Student: A phenylalanine sits among charged and aliphatic neighbours at this site on a bacterial DUF433 domain-containing protein. The target sequence is MKKYIISDPNILGGTPIIAGTRIPAKRILYLFRDGYTIEAIHEDYPQLSVEVIDKVIDEIIQNLEACRA

The starting minibinder is SPEAERFRRIVIYLRQLLAFLGRKAKEKGLPQSTVNRAENMVRKLEKALKGEHTADEFAELARQGQEAVDFVLQALKENAAREAAQ

The two are predicted to dock like this:
Amino acid sequence: MKKYIISDPNILGGTPIIAGTRIPAKRILYLFRDGYTIEAIHEDYPQLSVEVIDKVIDEIIQNLEACRA
Amino acid sequence: SPEAERFRRIVIYLRQLLAFLGRKAKEKGLPQSTVNRAENMVRKLEKALKGEHTADEFAELARQGQEAVDFVLQALKENAAREAAQ
């Protein structure tokens, strides 16, 4: 389906970022892991809607579980 | 103790992950028993996090939490495979 996390060699050396931004996807993972709600992450990153943050976390979790499978 | 604090942080993460997965299970229309498994464990972990516990107690809570995560994740994975095959 639609990809919310992309890698572009010209942006942060290919570090996975949230599409349309320069925000590393792992930044969202670290906040989530530290106990931040999706709403709290949105407050820190207003350009990211709660819907986008939700989908980014979903993609991260699915990718991690796919690697463990 | 440092060891208890380490396991407490793992329990915090598992609570976060399980709440997220439980919401996804509900959104995808998975059985209420699956959703309840996630929601009940989230409440158990939240209650435990409000109190003081030994490292062994938090480690056991982490094991139970991880087991619930694995169960809900497997259910979501099977559902995703079913949707993709249609």

Tutor: That is target F32, facing binder helix 1. Every structure here is modelled, and every effect on binding is a prediction, not a measurement.

Student: Binder R23 and K24 both form salt bridges with target D54. Is R23K with K24E favourable?

Tutor: No, it is predicted to be unfavourable, with no reliable pose. Glutamate may be repelled by target D54 and D58, though the lysine could also contribute.

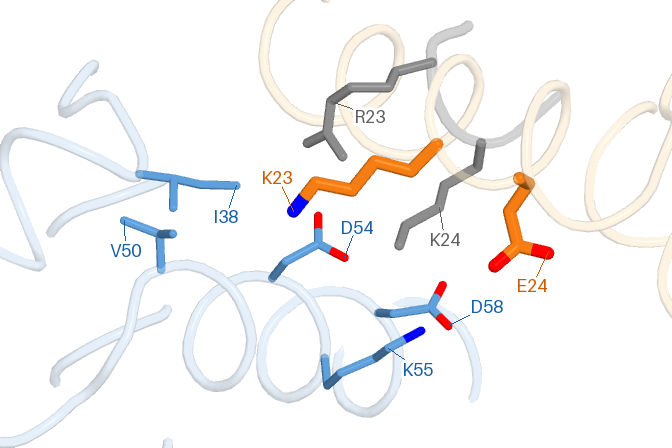
R23K and K24E overlaid on the earlier pose near target D54 and D58, with old side chains gray, new ones orange and target residues blue. Dashes in these pictures mark polar contacts in a single prediction; the discussion ignores those that don't recur across predictions.

Student: Binder F20 rests against target F32, I57, D58 and I61. Can I order F20L with R23W without losing binding?

Tutor: No, predicted binding drops, and the placement becomes uncertain. Leucine covers less surface and tryptophan cannot form a salt bridge, so either could be responsible.

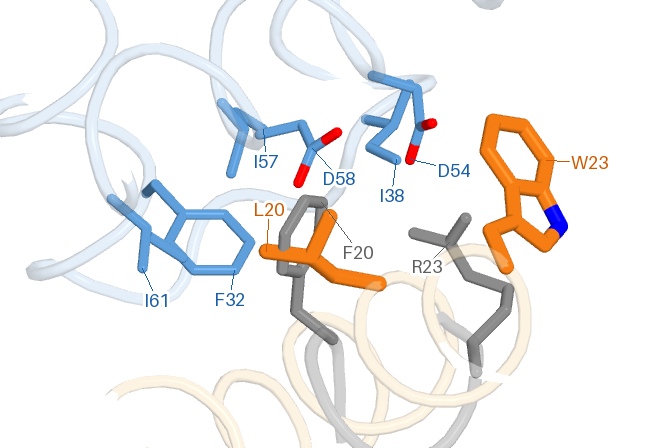
F20L and R23W near target F32, D54 and I61.

Student: Does R23H alone, replacing that partner of target D54, help or harm?

Tutor: It harms predicted binding, leaving no dependable pose. Histidine is shorter and mostly uncharged, so it probably cannot keep the salt bridge.

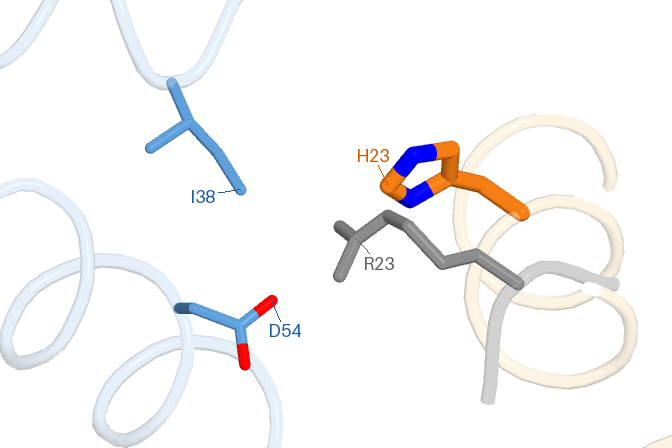
R23H near target I38 and D54.

Student: Binder Y13 lies against target R33, and binder D70 pairs with target R68. Is Y13D with D70W favourable?

Tutor: Unfavourable, by prediction, and the binder finds no clear position. Giving up either the ring or the charge pair could explain that.

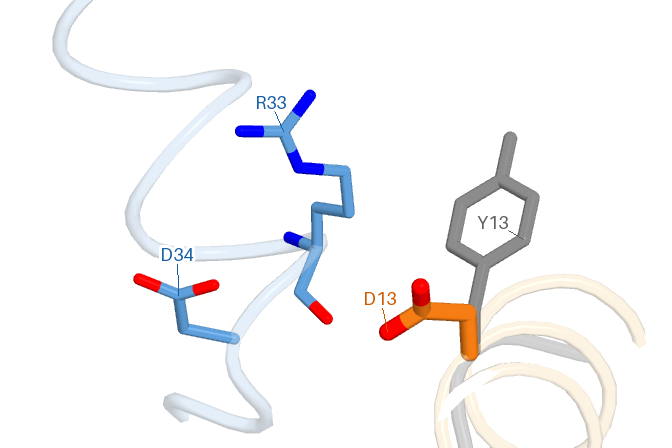
Y13D overlaid on the earlier pose near target R33 and D34.

Student: Is Y13F with L17E safe to order? Those binder residues touch target R33 and I61, respectively.

Tutor: No, binding is expected to fall, and the docking is uncertain. I suspect the charge beside hydrophobic I61, but the lost hydroxyl is not tested separately.

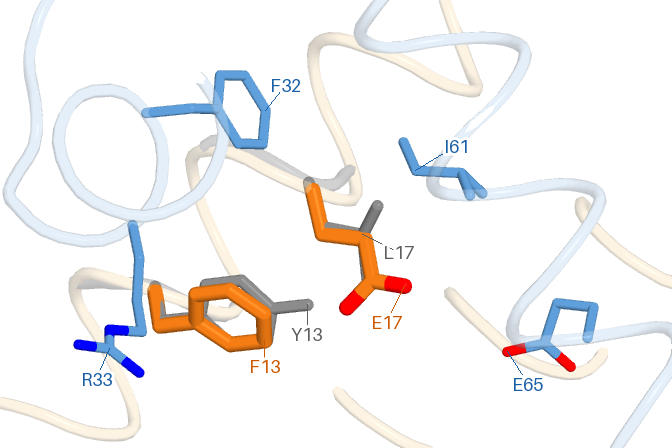
Y13F and L17E overlaid on the earlier pose near target F32, R33 and I61.

Student: What about F20Y, changing the ring that lies on target F32, I57, D58 and I61?

Tutor: It neither helps nor harms predicted binding, so the starting design remains the current lead. Tyrosine keeps I57 and I61 and hydrogen-bonds to the D54 backbone. Bonds gained at the target's C-terminal end may be offset by binder L17 and L73 losing their contacts.

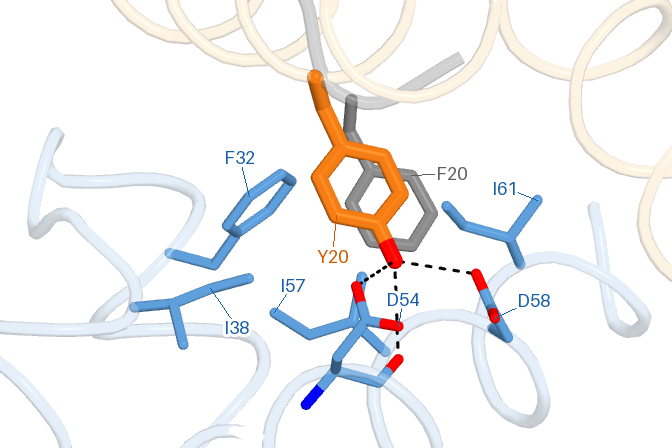
F20Y near target D54, I57 and I61.

Student: Binder Y13 contacts target R33, while binder Q66 only grazes target R68. Is Y13E with Q66Y favourable?

Tutor: No, the prediction is unfavourable, without a trustworthy pose. Losing the ring at 13 may matter, though Q66Y confounds that reading.

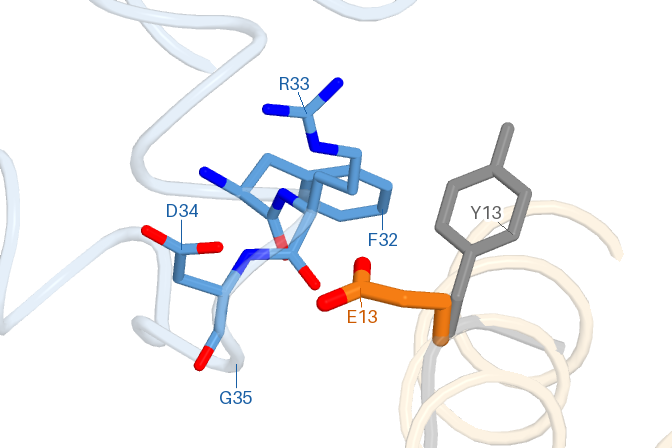
Y13E overlaid on the earlier pose near target F32, R33 and D34.

Student: Can I order L17P, replacing the leucine against target I61?

Tutor: No, modelled binding drops and no pose is convincing. Proline probably distorts helix 1 as well as removing the leucine's contact.

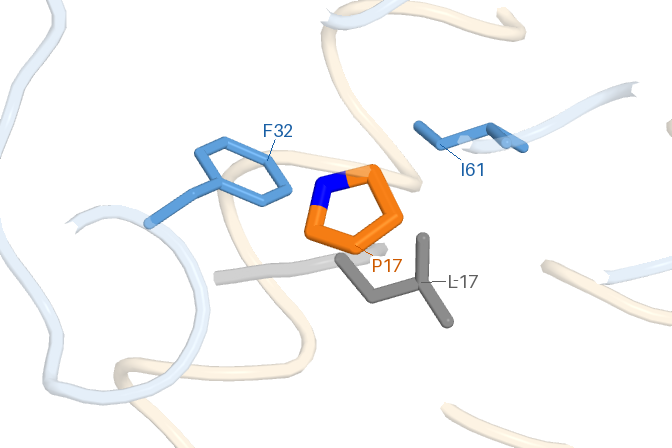
L17P near target F32 and I61.

Student: Does R23T with Q66W help or harm? The old residues bridge to target D54 and brush target R68.

Tutor: It harms, in the prediction, and the complex is poorly defined. Threonine cannot form that salt bridge, and tryptophan's bulk may add a cost.

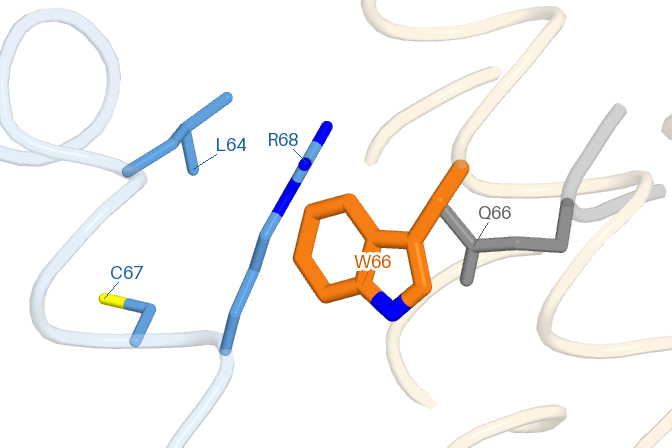
Q66W near target L64, C67 and R68.

Student: Is F20R favourable, replacing the ring against target F32, I57, D58 and I61?

Tutor: Yes, it is predicted to be favourable and becomes the current lead. Arginine keeps contact with I57 and I61, forms salt bridges with D54 and D58, and hydrogen-bonds to the D54 backbone. A long chain with a positive tip seems to suit this greasy patch edged with acids.

The pose also shifts. Binder R9 reaches the target D34 backbone, binder I12 meets target G35, and binder L17 gains target F32. Meanwhile, binder K24 leaves D54, and binder Q16 loses G35 and its hydrogen bond to F32.

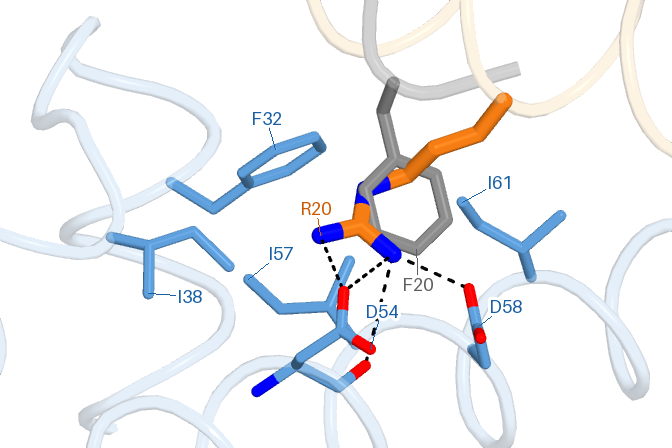
F20R near target D54, I57, D58 and I61.

Student: In this lead, binder Y13 touches target F32 and R33, and binder Q16 touches F32 and bonds to the target Y36 backbone. Can I order Y13W with Q16N?

Tutor: No, predicted binding drops sharply, with no credible pose. Tryptophan may be too large, or asparagine too short to reach that backbone.

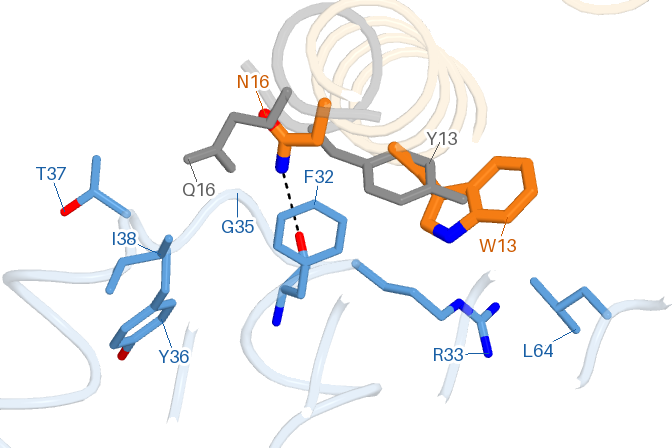
Y13W and Q16N near target F32, R33 and Y36.

Student: Binder R23 now only skims target D58, and binder L76 rests on target E65. Does R23N with L76D help or harm?

Tutor: It harms predicted binding. Neither new residue holds a contact, and binder L17 loses target F32 while binder K24 loses E65. Repulsion between the aspartate and E65 is a plausible contributor.

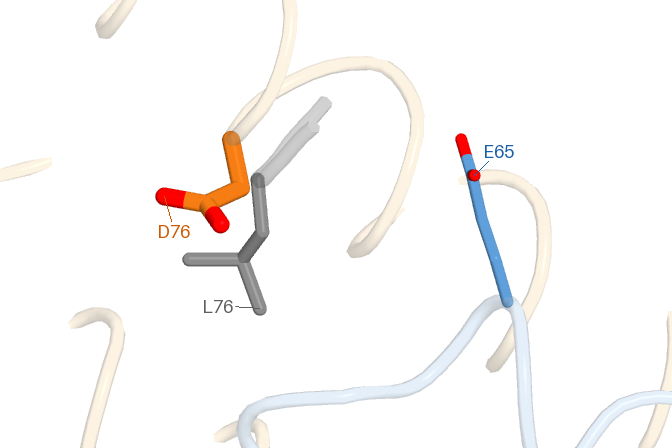
L76D near target E65.

Student: Is Y13Q with L17F favourable? Both old residues touch target F32, with Y13 also on target R33 and L17 on target I61.

Tutor: No, it is predicted to be strongly unfavourable, and the placement is unreliable. Removing one ring and adding another may spoil the fit around F32.

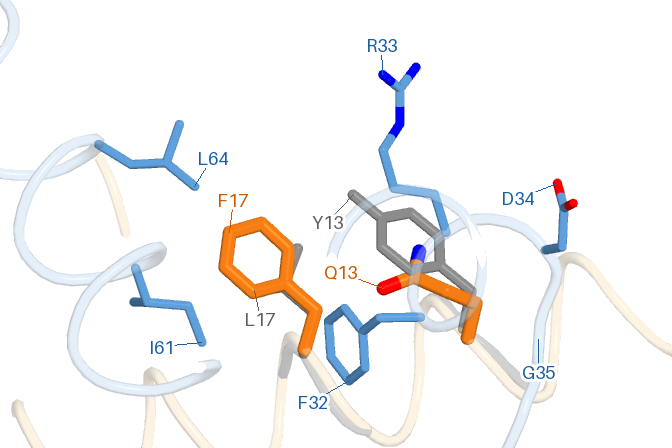
Y13Q and L17F overlaid on the earlier pose near target F32, R33 and I61.

Student: Binder I12 covers target G35, and binder L76 meets target E65. Is I12N with L76N safe to order?

Tutor: No, expect a large loss of binding, with no settled pose. Both substitutions make a nonpolar contact polar, and their effects cannot be separated.

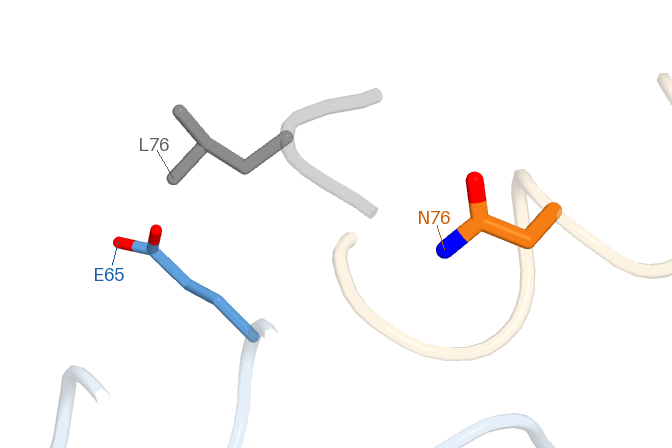
L76N overlaid on the earlier pose near target E65.

Student: Binder K24 now pairs with target E65. Binder K77 touches E65 and target C67, bonding to the latter's backbone. Does K24R with K77R help or harm?

Tutor: It helps predicted binding, and this mutant becomes the current lead. R24 keeps the salt bridge and lies against target Q62, while R77 touches E65 and bonds to the target L64 backbone. Arginine's reach may be useful, but neither substitution earns the credit alone.

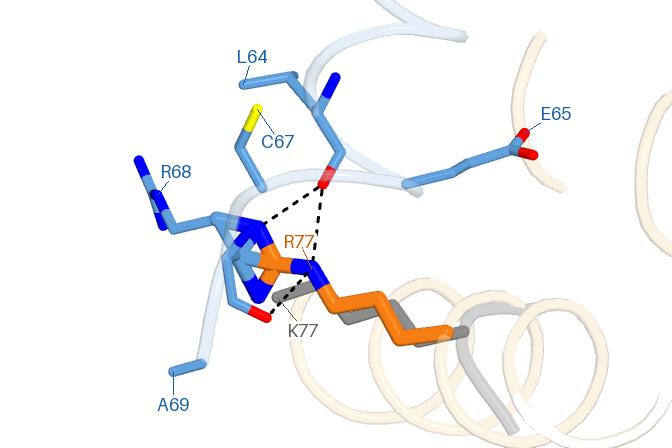
K77R near target L64, E65 and C67.

Student: Binder I10 and R37 make no lasting target contact. Is I10K with R37Y favourable?

Tutor: The prediction is neutral, so the lead stays. Binder R24 gains some packing on target E65, but both new residues remain off the interface, which probably explains the tolerance.

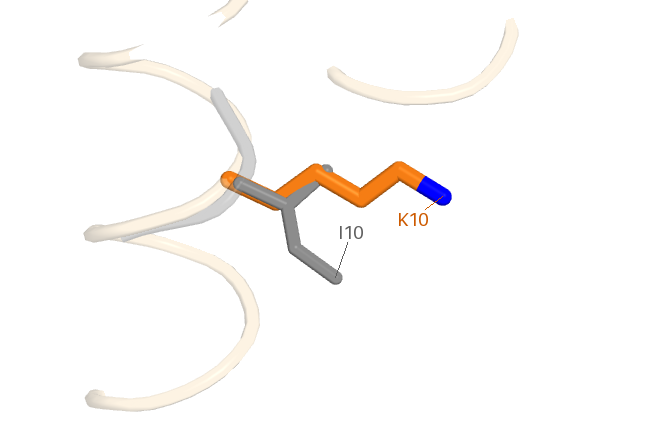
I10K, with no target residue close enough to draw.

Student: Binder E39, on helix 2, has no regular target contact, while binder R77 touches target E65 and bonds to target L64. Can I order E39R with R77K?

Tutor: Yes, predicted binding should improve, and this becomes the current lead. R39 stays off the interface, K77 keeps only E65, and binder L73 loses L64, so the contacts do not explain the gain. Added positive charge might suit this acidic site, but E39R is not tested alone.

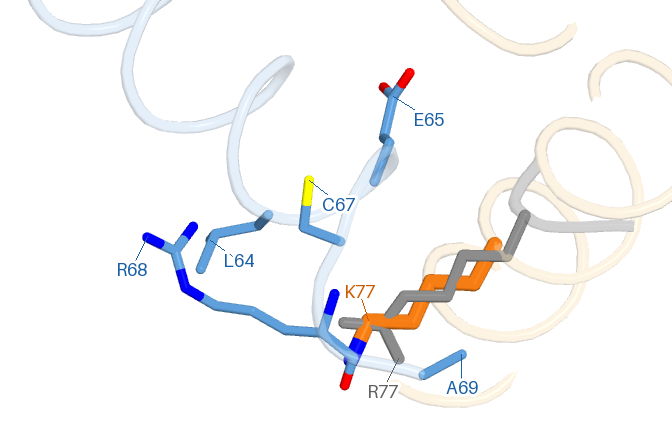
R77K near target L64, E65 and C67.

Student: Does L76Y, replacing the leucine on target E65, help or harm?

Tutor: It greatly harms predicted binding. Tyrosine still touches E65, but binder K77 loses that contact and binder R20 loses its bond to the target D54 backbone. The larger ring may nudge the binder out of position.

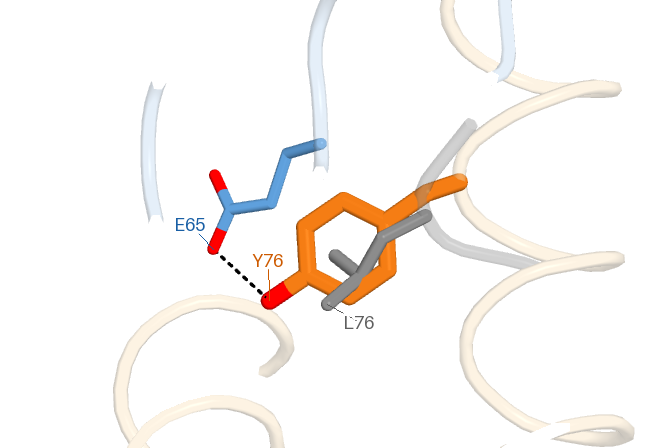
L76Y near target E65.

Student: Is L17N favourable, given that the leucine lies against target F32 and I61?

Tutor: No, the prediction is strongly unfavourable, with no believable pose. Asparagine is close in size but polar, and probably suits that hydrophobic pair poorly.

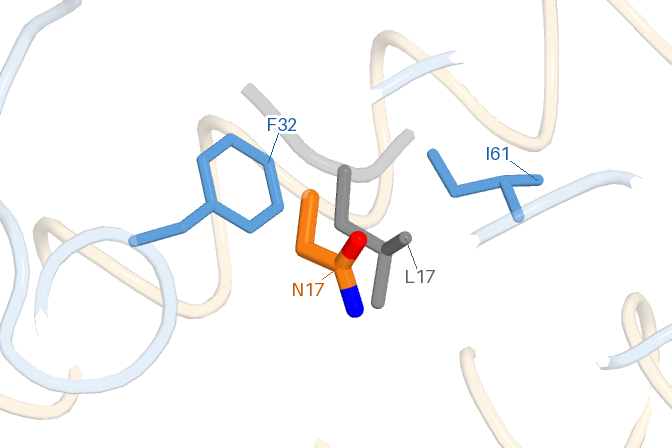
L17N overlaid on the earlier pose near target F32 and I61.

Student: Which design is best overall?

Tutor: The one carrying F20R, K24R and E39R, with lysine restored at 77. Its modelled interface is confident, and its predicted binding is far better than the start's. Its sequence is SPEAERFRRIVIYLRQLLARLGRRAKEKGLPQSTVNRARNMVRKLEKALKGEHTADEFAELARQGQEAVDFVLQALKENAAREAAQ

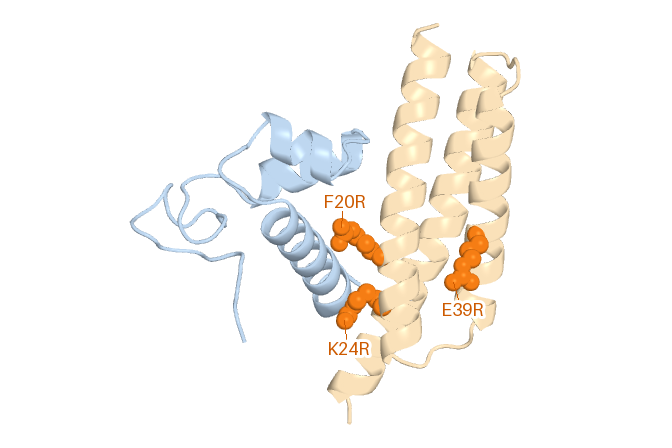
The final complex, with the target pale blue, the binder pale orange and side chains that differ from the start as orange spheres.

Student: What does this target want from a binder?

Tutor: The predictions favour leucine at binder position 17, against target F32 and I61, and arginine at 20, crossing target I57 and I61 to reach D54 and D58. Around target E65, they favour a positive residue at binder 24 and leucine at 76, supported by binder L73 and K77. Binder R9, I12, Y13 and Q16 hold the target stretch from F32 to Y36, though none is changed on its own.

They argue against proline or polar residues at 17, a bulky ring at 76, and probably acids facing the target's own acids. Binder R23 appears worth keeping too, at least in the starting pose, where it reaches target D54.